# Swapping residues in a nanobody against General stress protein 18

A tyrosine on a helical stretch, with an isoleucine beside it and acidic residues on either side, was the landmark of this site on bacterial General stress protein 18. The binder was a 116-residue nanobody, and a script chose the swaps, applying each round to the running best. All structures and outcomes here came from computation, and none was measured experimentally.

Target sequence: MKKRVAVLVTHEFEDAEYSEPVEAFRATRNSVTNIENKAGNIVYGKNRKISVSIDKGIDEVNVHEFDALLLPGGESPSRLYIDDRFVLFVRKFANTQKPIFMCPSSPILLIHAGVIKGRRITHMQSIYKDLEDAGAVLYDQEVINDNNMYISSRSTQDLPFFIQETIKVLNR

Starting nanobody: EVQLVESGGGLVQPGRSLTLSCAASGFDFEKFKMGWYRQAPGKQRELVAAISNKYPKYADSVKGRFTISRDNAKNSIYLQMNSLRPEDTALYYCAAKNIPLGIEYWGQGTQVTVSS

Backbone model:
């Protein structure tokens, strides 16, 4: 089954948290659309090993075009949430109940979208307080799958477990 | 009572600088994205600069000339406006937004006029 995966990503993303899941999605016959401010923009990872060409601007997309959403971590989530358009896209996507794949720092976007309360999440330690205050149900595990809607990863070292789970969710 | 009080507007010559301030009260300041917006006569209100607790964002027309800053201890934001141009003439508004709560607060605005 071919699924359409949206990726919200901007500068200073964690390089492996984009490249490894995206490679796995493509290898398993899924399409990937990179979304940021404007089609044709190039965004760079925090380690400057990976650059990403943006396929569509945020104003050119609708949540109904996609089957799942990937949110790479690093500094990208924190840079995206200042722009209301990305926050509103995440909120609308979450309301469709389709899968959201969250890297360790990216749950901060769901906090700002107001869609994290009551959801089972793992996360990096630096955002623990923000998630707790927002009412998430927190776990210290490599990967948490909350009803095939919120799939979260604790660390970049846990990427293999995260990728395996995201592929299972996409193949449903 | 929620208040956003802008100050620092005035009449300035092209090429000069001006600093706007906005003092906030009556809400949990740290939970809000803050911003400066402007409206010239006959035009729609537009974003000038916004700031979360970590990152600023600027309209293209002001990048490199304007700097937004935020002081959570004083519940205030500032806009340093350098190299002012006649097209920067507008009523400048302070705004506070919280999308999860569906809340927007707006100040009354402070006038900036750039003229010879």
């Amino acid at each position: 089954m071919k699924k359409r995966v949206a990726v919200l990503v901007t500068h200073e993303f964690e390089d492996a948290e984009y490249s490894e899941p995206v490679e796995a999605f493509r290898a398993t016959r899924n399409s990937v659309t990179n979304i940021e401010n404007k089609a044709g923009n190039i965004v760079y990872g925090k380690n400057r090993k990976i650059s990403v060409s943006i396929d569509k601007g945020i104003d050119e997309v609708n949540v109904h075009e996609f089957d799942a959403l990937l949110l790479p971590g690093g500094e990208s989530p924190s840079r995206l949430y200042i722009d209301d358009r990305f926050v509103l896209f995440v909120r609308k996507f979450a309301n469709t109940q389709k899968p959201i794949f969250m890297c360790p720092s990216s749950p901060i976007l769901l906090i700002h979208a107001g869609v994290i309360k009551g959801r089972r999440i793992t996360h990096m330690q630096s955002i623990y307080k923000d998630l707790e205050d927002a009412g998430a149900v927190l776990y210290d595990q490599e990967v948490i799958n909350d009803n095939n809607m919120y799939i979260s990863s604790r660390s970049t070292q846990d990427l293999p477990f995260f990728i395996q789970e995201t592929i299972k969710v996409l193949n449903r | 009572e929620v208040q956003l009080v802008e100050s620092g507007g005035g009449l300035v010559q092209p090429g000069r600088s001006l600093t706007l301030s906005c003092a906030a009260s009556g809400f949990d300041f740290e939970k809000f994205k803050m911003g400066w917006y402007r409206q010239a006569p006959g035009k729609q209100r537009e974003l000038v600069a916004a700031i979360s607790n970590k990152y600023p964002k600027y309209a293209d027309s002001v990048k490199g000339r304007f700097t937004i800053s935020r002081d959570n201890a004083k519940n205030s934001i500032y806009l340093q406006m350098n190299s002012l141009r006649p097209e920067d003439t507008a009523l400048y508004y302070c705004a506070a937004k919280n999308i999860p709560l569906g809340i927007e607060y707006w100040g009354q605005g402070t006038q900036v006029t750039v003229s010879s």

Numbering is sequential along each chain and follows no antibody scheme. In the starting model, the binder's CDR1 and CDR2 met the target around Glu75, Tyr81 and Ile82, while CDR3 reached from the target's Asp84 across to His112 and Gly114.

## Round 1: N98L

Leucine replaced the binder's Asn98, a CDR3 residue with no consistent target contact. On evaluation, this binder was predicted to bind more weakly than the starting design, which remained the running best. The variant could not be placed reliably on the target, so its contacts offered no explanation.

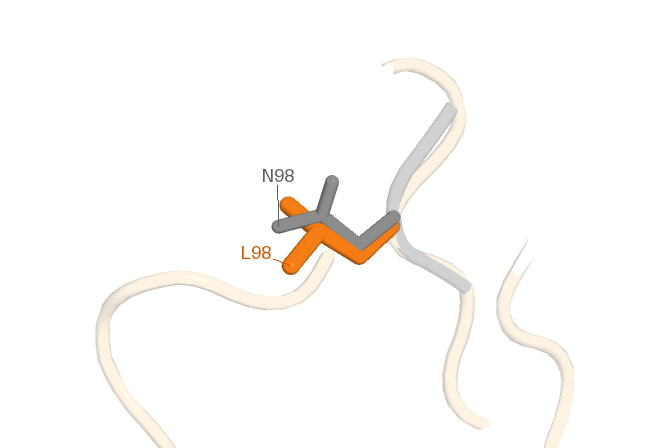
N98L, with the old side chain in gray and the new one in orange; target residues, blue in other close-ups, are too distant to appear. In every panel, a dashed line is a polar contact in that particular model; some don't hold up in repeat predictions, and the text doesn't count them.

## Round 2: I99T

Threonine replaced CDR3's Ile99, which rested against the target's Asp84, Val87 and Leu88. The affinity prediction was a decline from the running best. No trustworthy binding arrangement emerged. A smaller, more polar side chain may have covered that partly hydrophobic patch less well in this design.

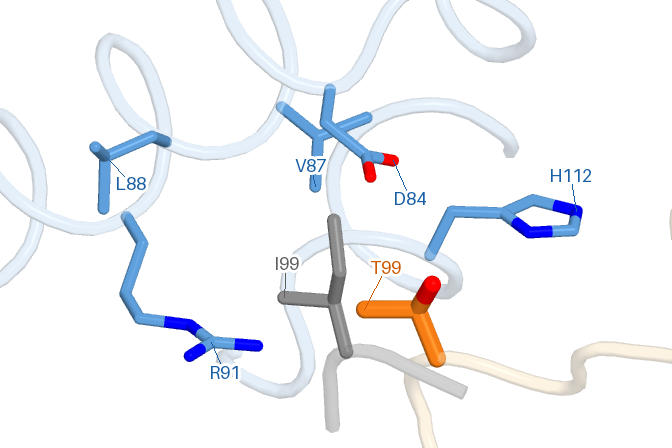
I99T beside the target's Asp84, Val87, Leu88, Arg91 and His112.

## Round 3: P56A

Alanine replaced CDR2's Pro56, which had no regular contact with the target. With P56A introduced, the predicted affinity rose, and this became the running best. Ala56 made no regular contact either, so any benefit was presumably indirect. Removing proline's backbone restraint might have helped the neighboring binder residues Tyr55 and Lys57 settle.

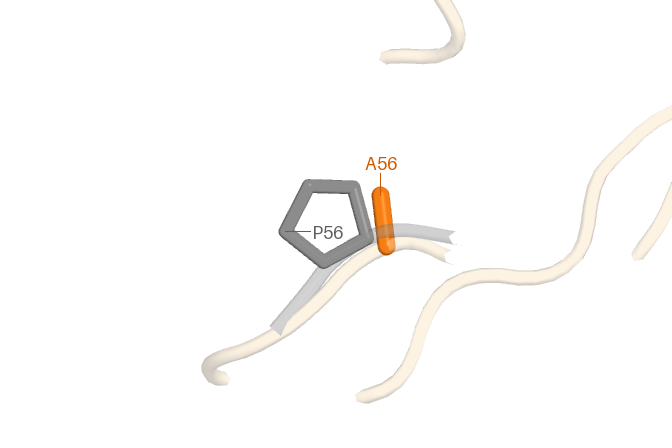
P56A, with no target residue near enough to be drawn.

## Round 4: K57Q+I99T

The binder's Lys57 became glutamine and Ile99 became threonine. Lys57, in CDR2, lay against the target's Ile82 and Asp83, forming a salt bridge with the latter near the like-charged Arg85. Ile99 touched the target's Asp84, Val87 and Leu88, with a backbone hydrogen bond to Arg91. Incorporating both swaps was predicted to reduce affinity, and neither was kept.

Gln57 traded the salt bridge for a hydrogen bond. Thr99 kept only its Val87 and Arg91 contacts, and the binder's Pro100 lost touch with the target's Gly114. Either swap could have contributed.

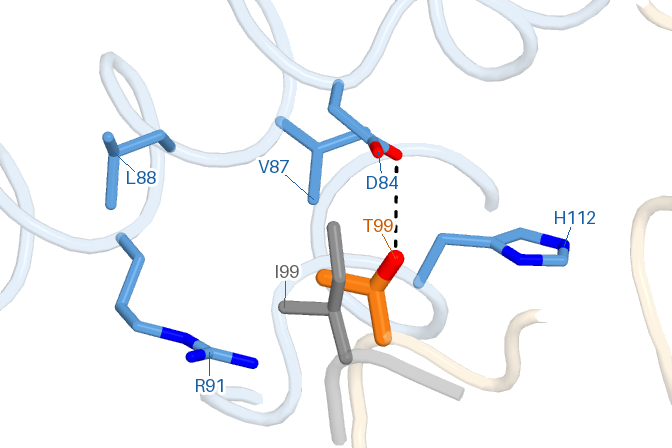
The I99T half of the pair, with the target's Asp84, Val87, Leu88 and Arg91.

## Round 5: I99T

The binder's Ile99, still against the target's Asp84, Val87 and Leu88, became threonine with Lys57 left in place. Computed binding for this variant showed a loss relative to the running best.

Thr99 again kept Val87 and the backbone bond to Arg91 but gave up Asp84 and Leu88. The binder's Ser52 gained contact with the target's Ile82, while Pro100 again parted from Gly114. Threonine apparently sacrificed packing here without finding a target partner for its hydroxyl.

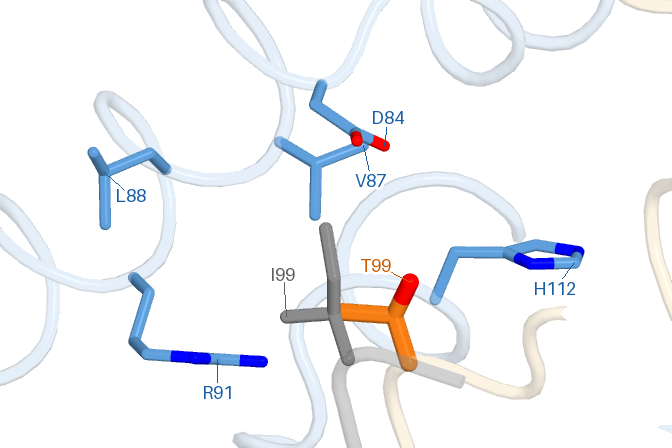
I99T among the target's Asp84, Val87, Leu88, Arg91 and His112.

## Round 6: S52V

Valine replaced CDR2's Ser52, which sat against the target's Tyr81. Toward this target, S52V was modelled as a worse binder than the running best. Val52 still touched Tyr81, but the salt bridge from the binder's Lys54 to the target's Glu75 disappeared. The branched side chain may have needed more room than was available, displacing the loop.

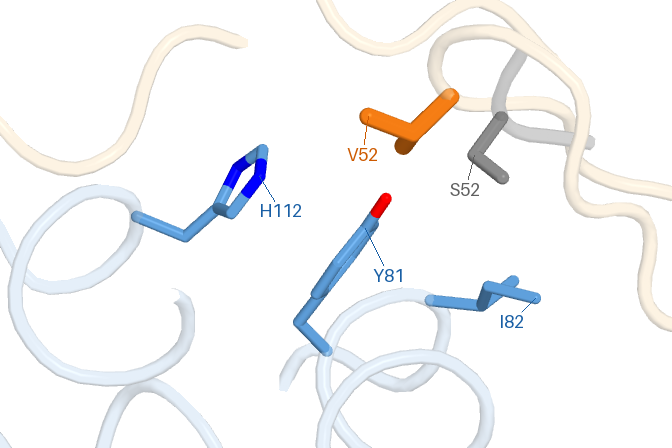
S52V with the target's Tyr81, Ile82 and His112.

## Round 7: A50V

Valine replaced CDR2's Ala50, which touched the target's Ile82. Once evaluated, this binder was expected to bind about as strongly as the running best, so alanine stayed. Val50 met the same isoleucine, while the binder's Ser52 lost contact with the target's Tyr81. The extra hydrophobic bulk seemed tolerable but brought no net benefit.

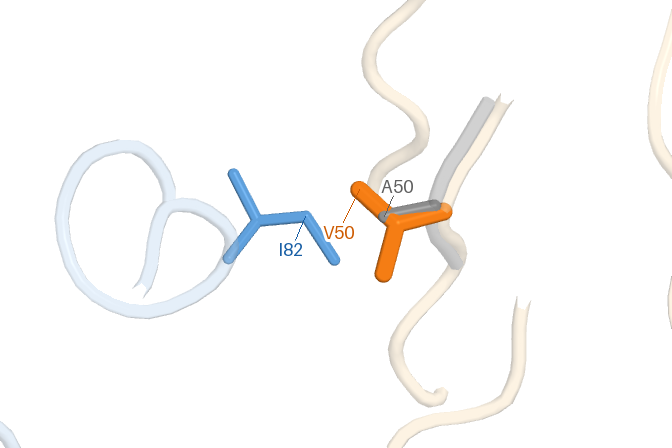
A50V next to the target's Ile82.

## Round 8: Y55F

This swap removed the hydroxyl from CDR2's Tyr55, which hydrogen-bonded to the target's Glu75 and lay along Ser78 and Arg79. The affinity prediction showed no real departure from the running best, and tyrosine was retained.

Phe55 packed against the target's Glu75, Ser78, Arg79 and Ile82, although both the hydrogen bond and the binder's Lys54 salt bridge were gone. Broader ring packing plausibly offset those polar losses.

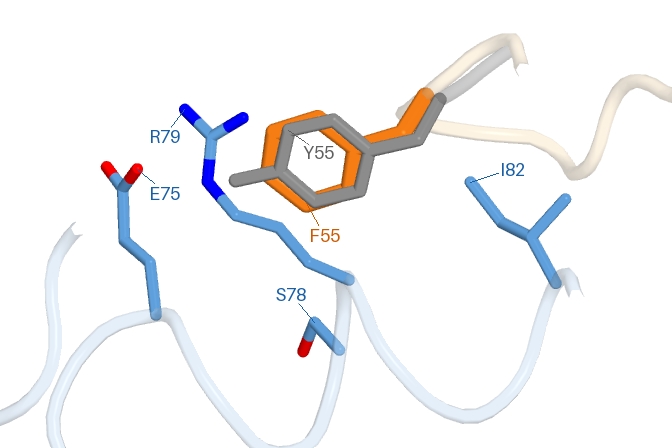
Y55F with the target's Glu75, Ser78, Arg79 and Ile82.

## Round 9: Y55P

Proline replaced the same binder tyrosine, the partner of the target's Glu75, Ser78 and Arg79. With Y55P introduced, the predicted affinity fell sharply, and the swap was discarded. The model gave no dependable placement. Since phenylalanine had been tolerated, the likely causes were loss of the aromatic ring, proline's restriction of the backbone, or both.

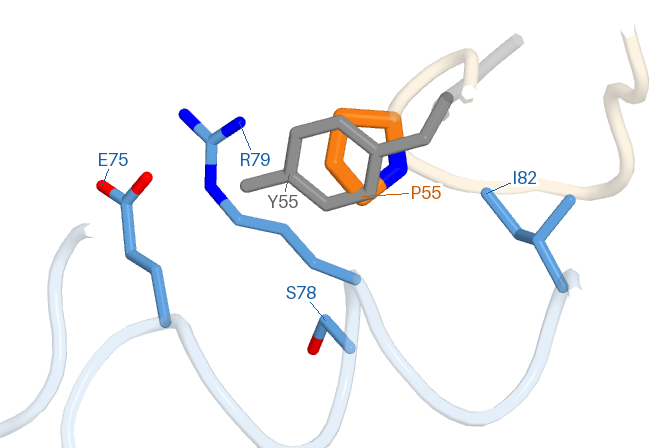
Y55P beside the target's Glu75, Ser78, Arg79 and Ile82.

## Round 10: N98L+P100A

Two CDR3 residues changed: Asn98, without a consistent target contact, and Pro100, which rested on the target's His112 and Gly114. Incorporating N98L+P100A was predicted to boost affinity, and both swaps joined P56A in the running best.

Leu98 found no lasting contact, while the backbone of Ala100 hydrogen-bonded to the backbone of His112. Alanine has the amide hydrogen that proline lacks, which could explain the new bond. However, P100A was never tried alone, and N98L alone had hurt the starting design, so the credit belonged to the pair.

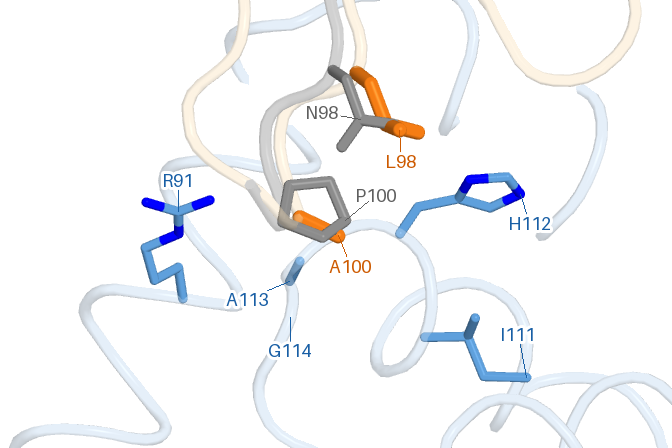
N98L+P100A with the target's Arg91, Ile111, His112, Ala113 and Gly114.

## Round 11: K57N+A100W

Asparagine replaced the binder's Lys57, which touched the target's Ile82 and paired with Asp83. Tryptophan replaced Ala100, whose backbone bonded to the target's His112. Computed binding for this variant showed a large loss relative to the running best.

No reliable complex was obtained. The bulky indole may have crowded the surface near His112, and asparagine could not form a salt bridge, but the two effects were inseparable.

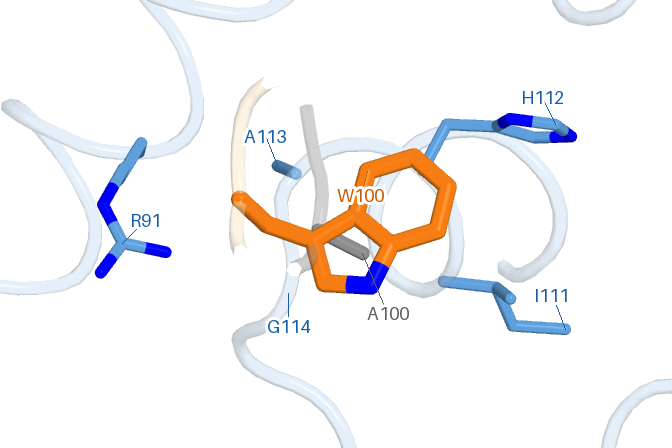
The A100W half of the pair, with the target's Arg91 and Ile111 through Gly114.

## Round 12: I99T

Threonine replaced Ile99 within the altered CDR3, where isoleucine touched the target's Asp84 and Val87 and made a backbone bond to Arg91. Against the target, this variant was modelled as a worse binder than the running best.

Thr99 kept the Val87 and Arg91 contacts and now hydrogen-bonded to Asp84 instead of packing against it. That bond apparently did not repay the lost packing.

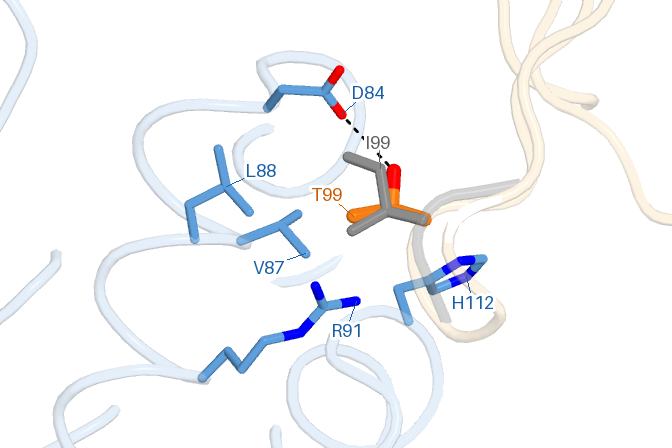
I99T near the target's Asp84, Val87, Leu88 and Arg91.

## Round 13: K33H+K57R

CDR1's Lys33 became histidine and CDR2's Lys57 became arginine. Lys33 had formed a salt bridge with the target's Asp84 and hydrogen bonds to the backbone of Tyr81 and Ile82, while Lys57 had engaged Ile82 and Asp83. On evaluation, this binder was predicted to bind more weakly than the running best.

His33 merely rested against Tyr81 and Ile82. Arg57 kept lysine's partners and also reached the target's Thr10, Glu36 and Asn37, and the binder's Asp60 bonded to the target's Asn37 and Asn41. Meanwhile, CDR2 lost its polar links to Glu75 and its Ser52 contact with Tyr81. New peripheral contacts seemingly could not replace the central ones, though neither swap could be blamed alone.

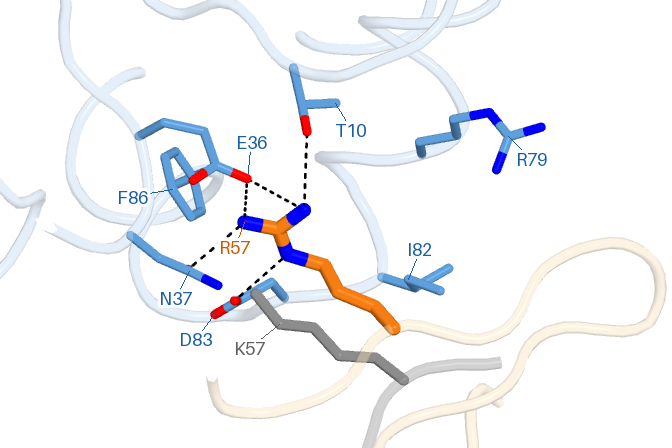
The K57R half of the pair, with target residues including Thr10, Glu36, Asn37, Ile82 and Asp83.

## Round 14: S52G

Glycine replaced the binder's Ser52, which lay against the target's Tyr81. The affinity prediction was an improvement over the running best, and S52G was carried forward.

Gly52 only grazed the target's Tyr81 and Ile82, but the binder's Asn53 gained a backbone hydrogen bond to Tyr81, and Tyr55 gained packing against the target's Glu75. Removing the side chain probably let the loop move closer or adopt a better-fitting shape.

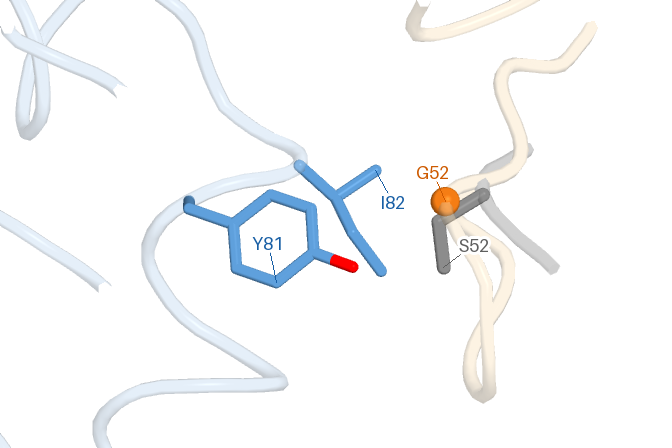
S52G with the target's Tyr81 and Ile82.

## Round 15: G52D

Aspartate replaced the binder's Gly52, which had just brushed the target's Tyr81 and Ile82. With G52D introduced, the predicted affinity fell steeply, so glycine stayed.

Asp52 touched Ile82, as the binder's Ala50 and Lys57 now did. However, Asn53 lost its bond to Tyr81, and Lys54 and Tyr55 lost their polar links to the target's Glu75. The side chain likely disturbed the loop's fit, and a negative charge may also have suited this acid-flanked surface poorly.

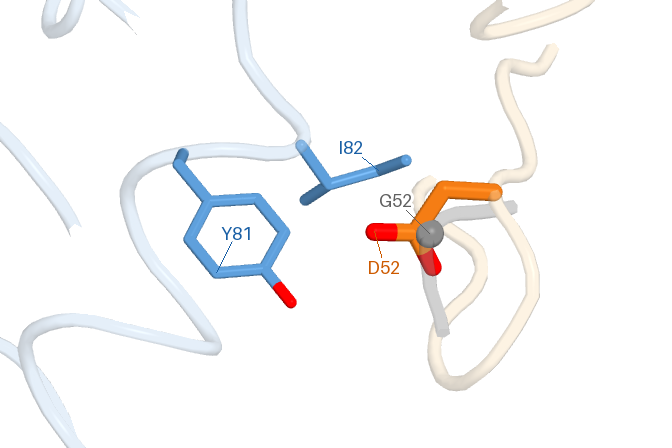
G52D beside the target's Tyr81 and Ile82.

## Round 16: G52A

This swap added a methyl group to the binder's Gly52, at its glancing contact with the target's Tyr81 and Ile82. Incorporating G52A was predicted to reduce affinity greatly, and glycine stayed again.

Ala52 touched Tyr81 and the binder's Ala50 regained Ile82, but the two contacts gained with glycine vanished. Because even a small, neutral group did this, space or backbone freedom seemed to matter more here than charge.

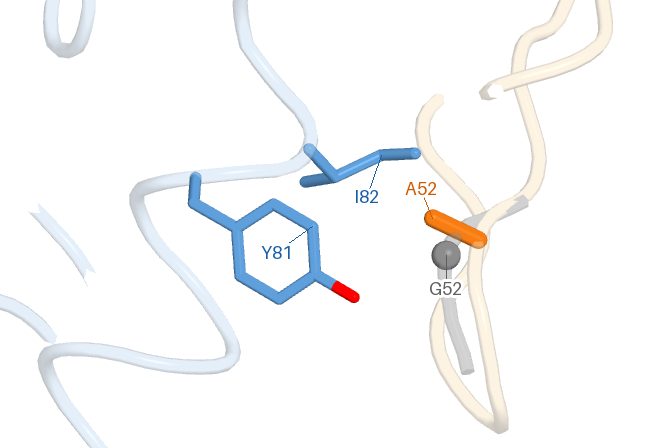
G52A next to the target's Tyr81 and Ile82.

## Round 17: I99T

Threonine replaced the binder's Ile99, which still touched the target's Asp84 and Val87 and made a backbone bond to Arg91. Computed binding for this variant showed a gain over the running best, and the swap was kept.

Thr99 now both hydrogen-bonded to Asp84 and packed against it, while retaining Val87 and Arg91. The binder's Lys33 gained packing on the target's Tyr81 but lost its bond to Ile82, and the binder's Lys97 lost its salt bridge with Asp84.

Only S52G distinguished this variant from the one in round 12. The changed CDR2 may have seated the nanobody so that threonine could add a bond without sacrificing packing.

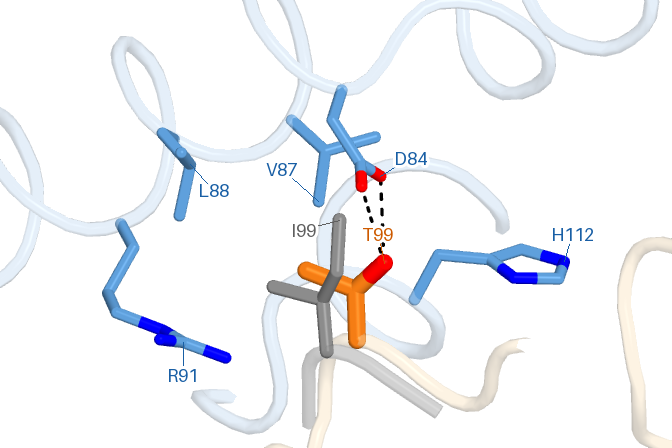
I99T with the target's Asp84, Val87, Leu88, Arg91 and His112.

## The resulting design: S52G+P56A+N98L+I99T+P100A

The overall best carried these five swaps. It was predicted to bind far better than the starting nanobody, with a confidently modelled interface.

Final sequence: EVQLVESGGGLVQPGRSLTLSCAASGFDFEKFKMGWYRQAPGKQRELVAAIGNKYAKYADSVKGRFTISRDNAKNSIYLQMNSLRPEDTALYYCAAKLTALGIEYWGQGTQVTVSS

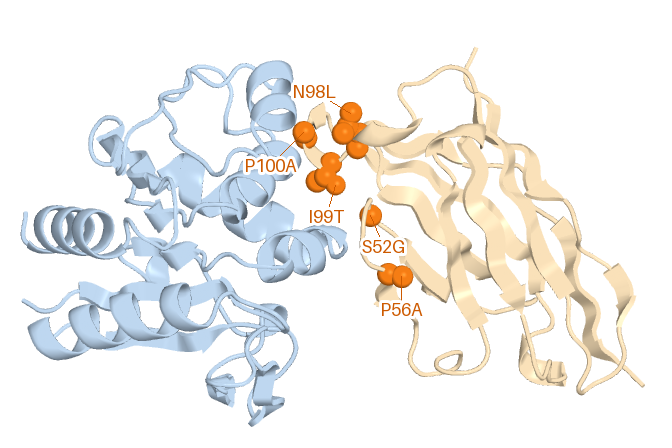
The final complex, with the target in pale blue, the binder in pale orange and the side chains that differ from the start as orange spheres.

## What this target wants from a binder

The predictions favored a close fit around the target's Tyr81 and Ile82, with polar partners for the flanking acids. On the binder, that meant lysine at 33 to reach the target's Asp84 and Tyr81 backbone, lysine at 54 facing Glu75, and an aromatic ring at 55 along Ser78 and Arg79. Glycine was preferred at 52, apparently letting Asn53 bond to Tyr81, and alanine beat proline at 56. Binder position 50 accepted alanine or valine. Lys57 stayed, but its replacements were tested only in pairs.

In CDR3, the models favored Leu98 together with Ala100, whose backbone met the target's His112. Binder position 99 did best with a side chain packing against both Asp84 and Val87 of the target: isoleucine in the Ser52 designs, and threonine once Gly52 had joined the other swaps.

The predictions argued against any tested side chain at binder position 52, proline at 55, the K57N+A100W pair, and trading central polar contacts for peripheral ones.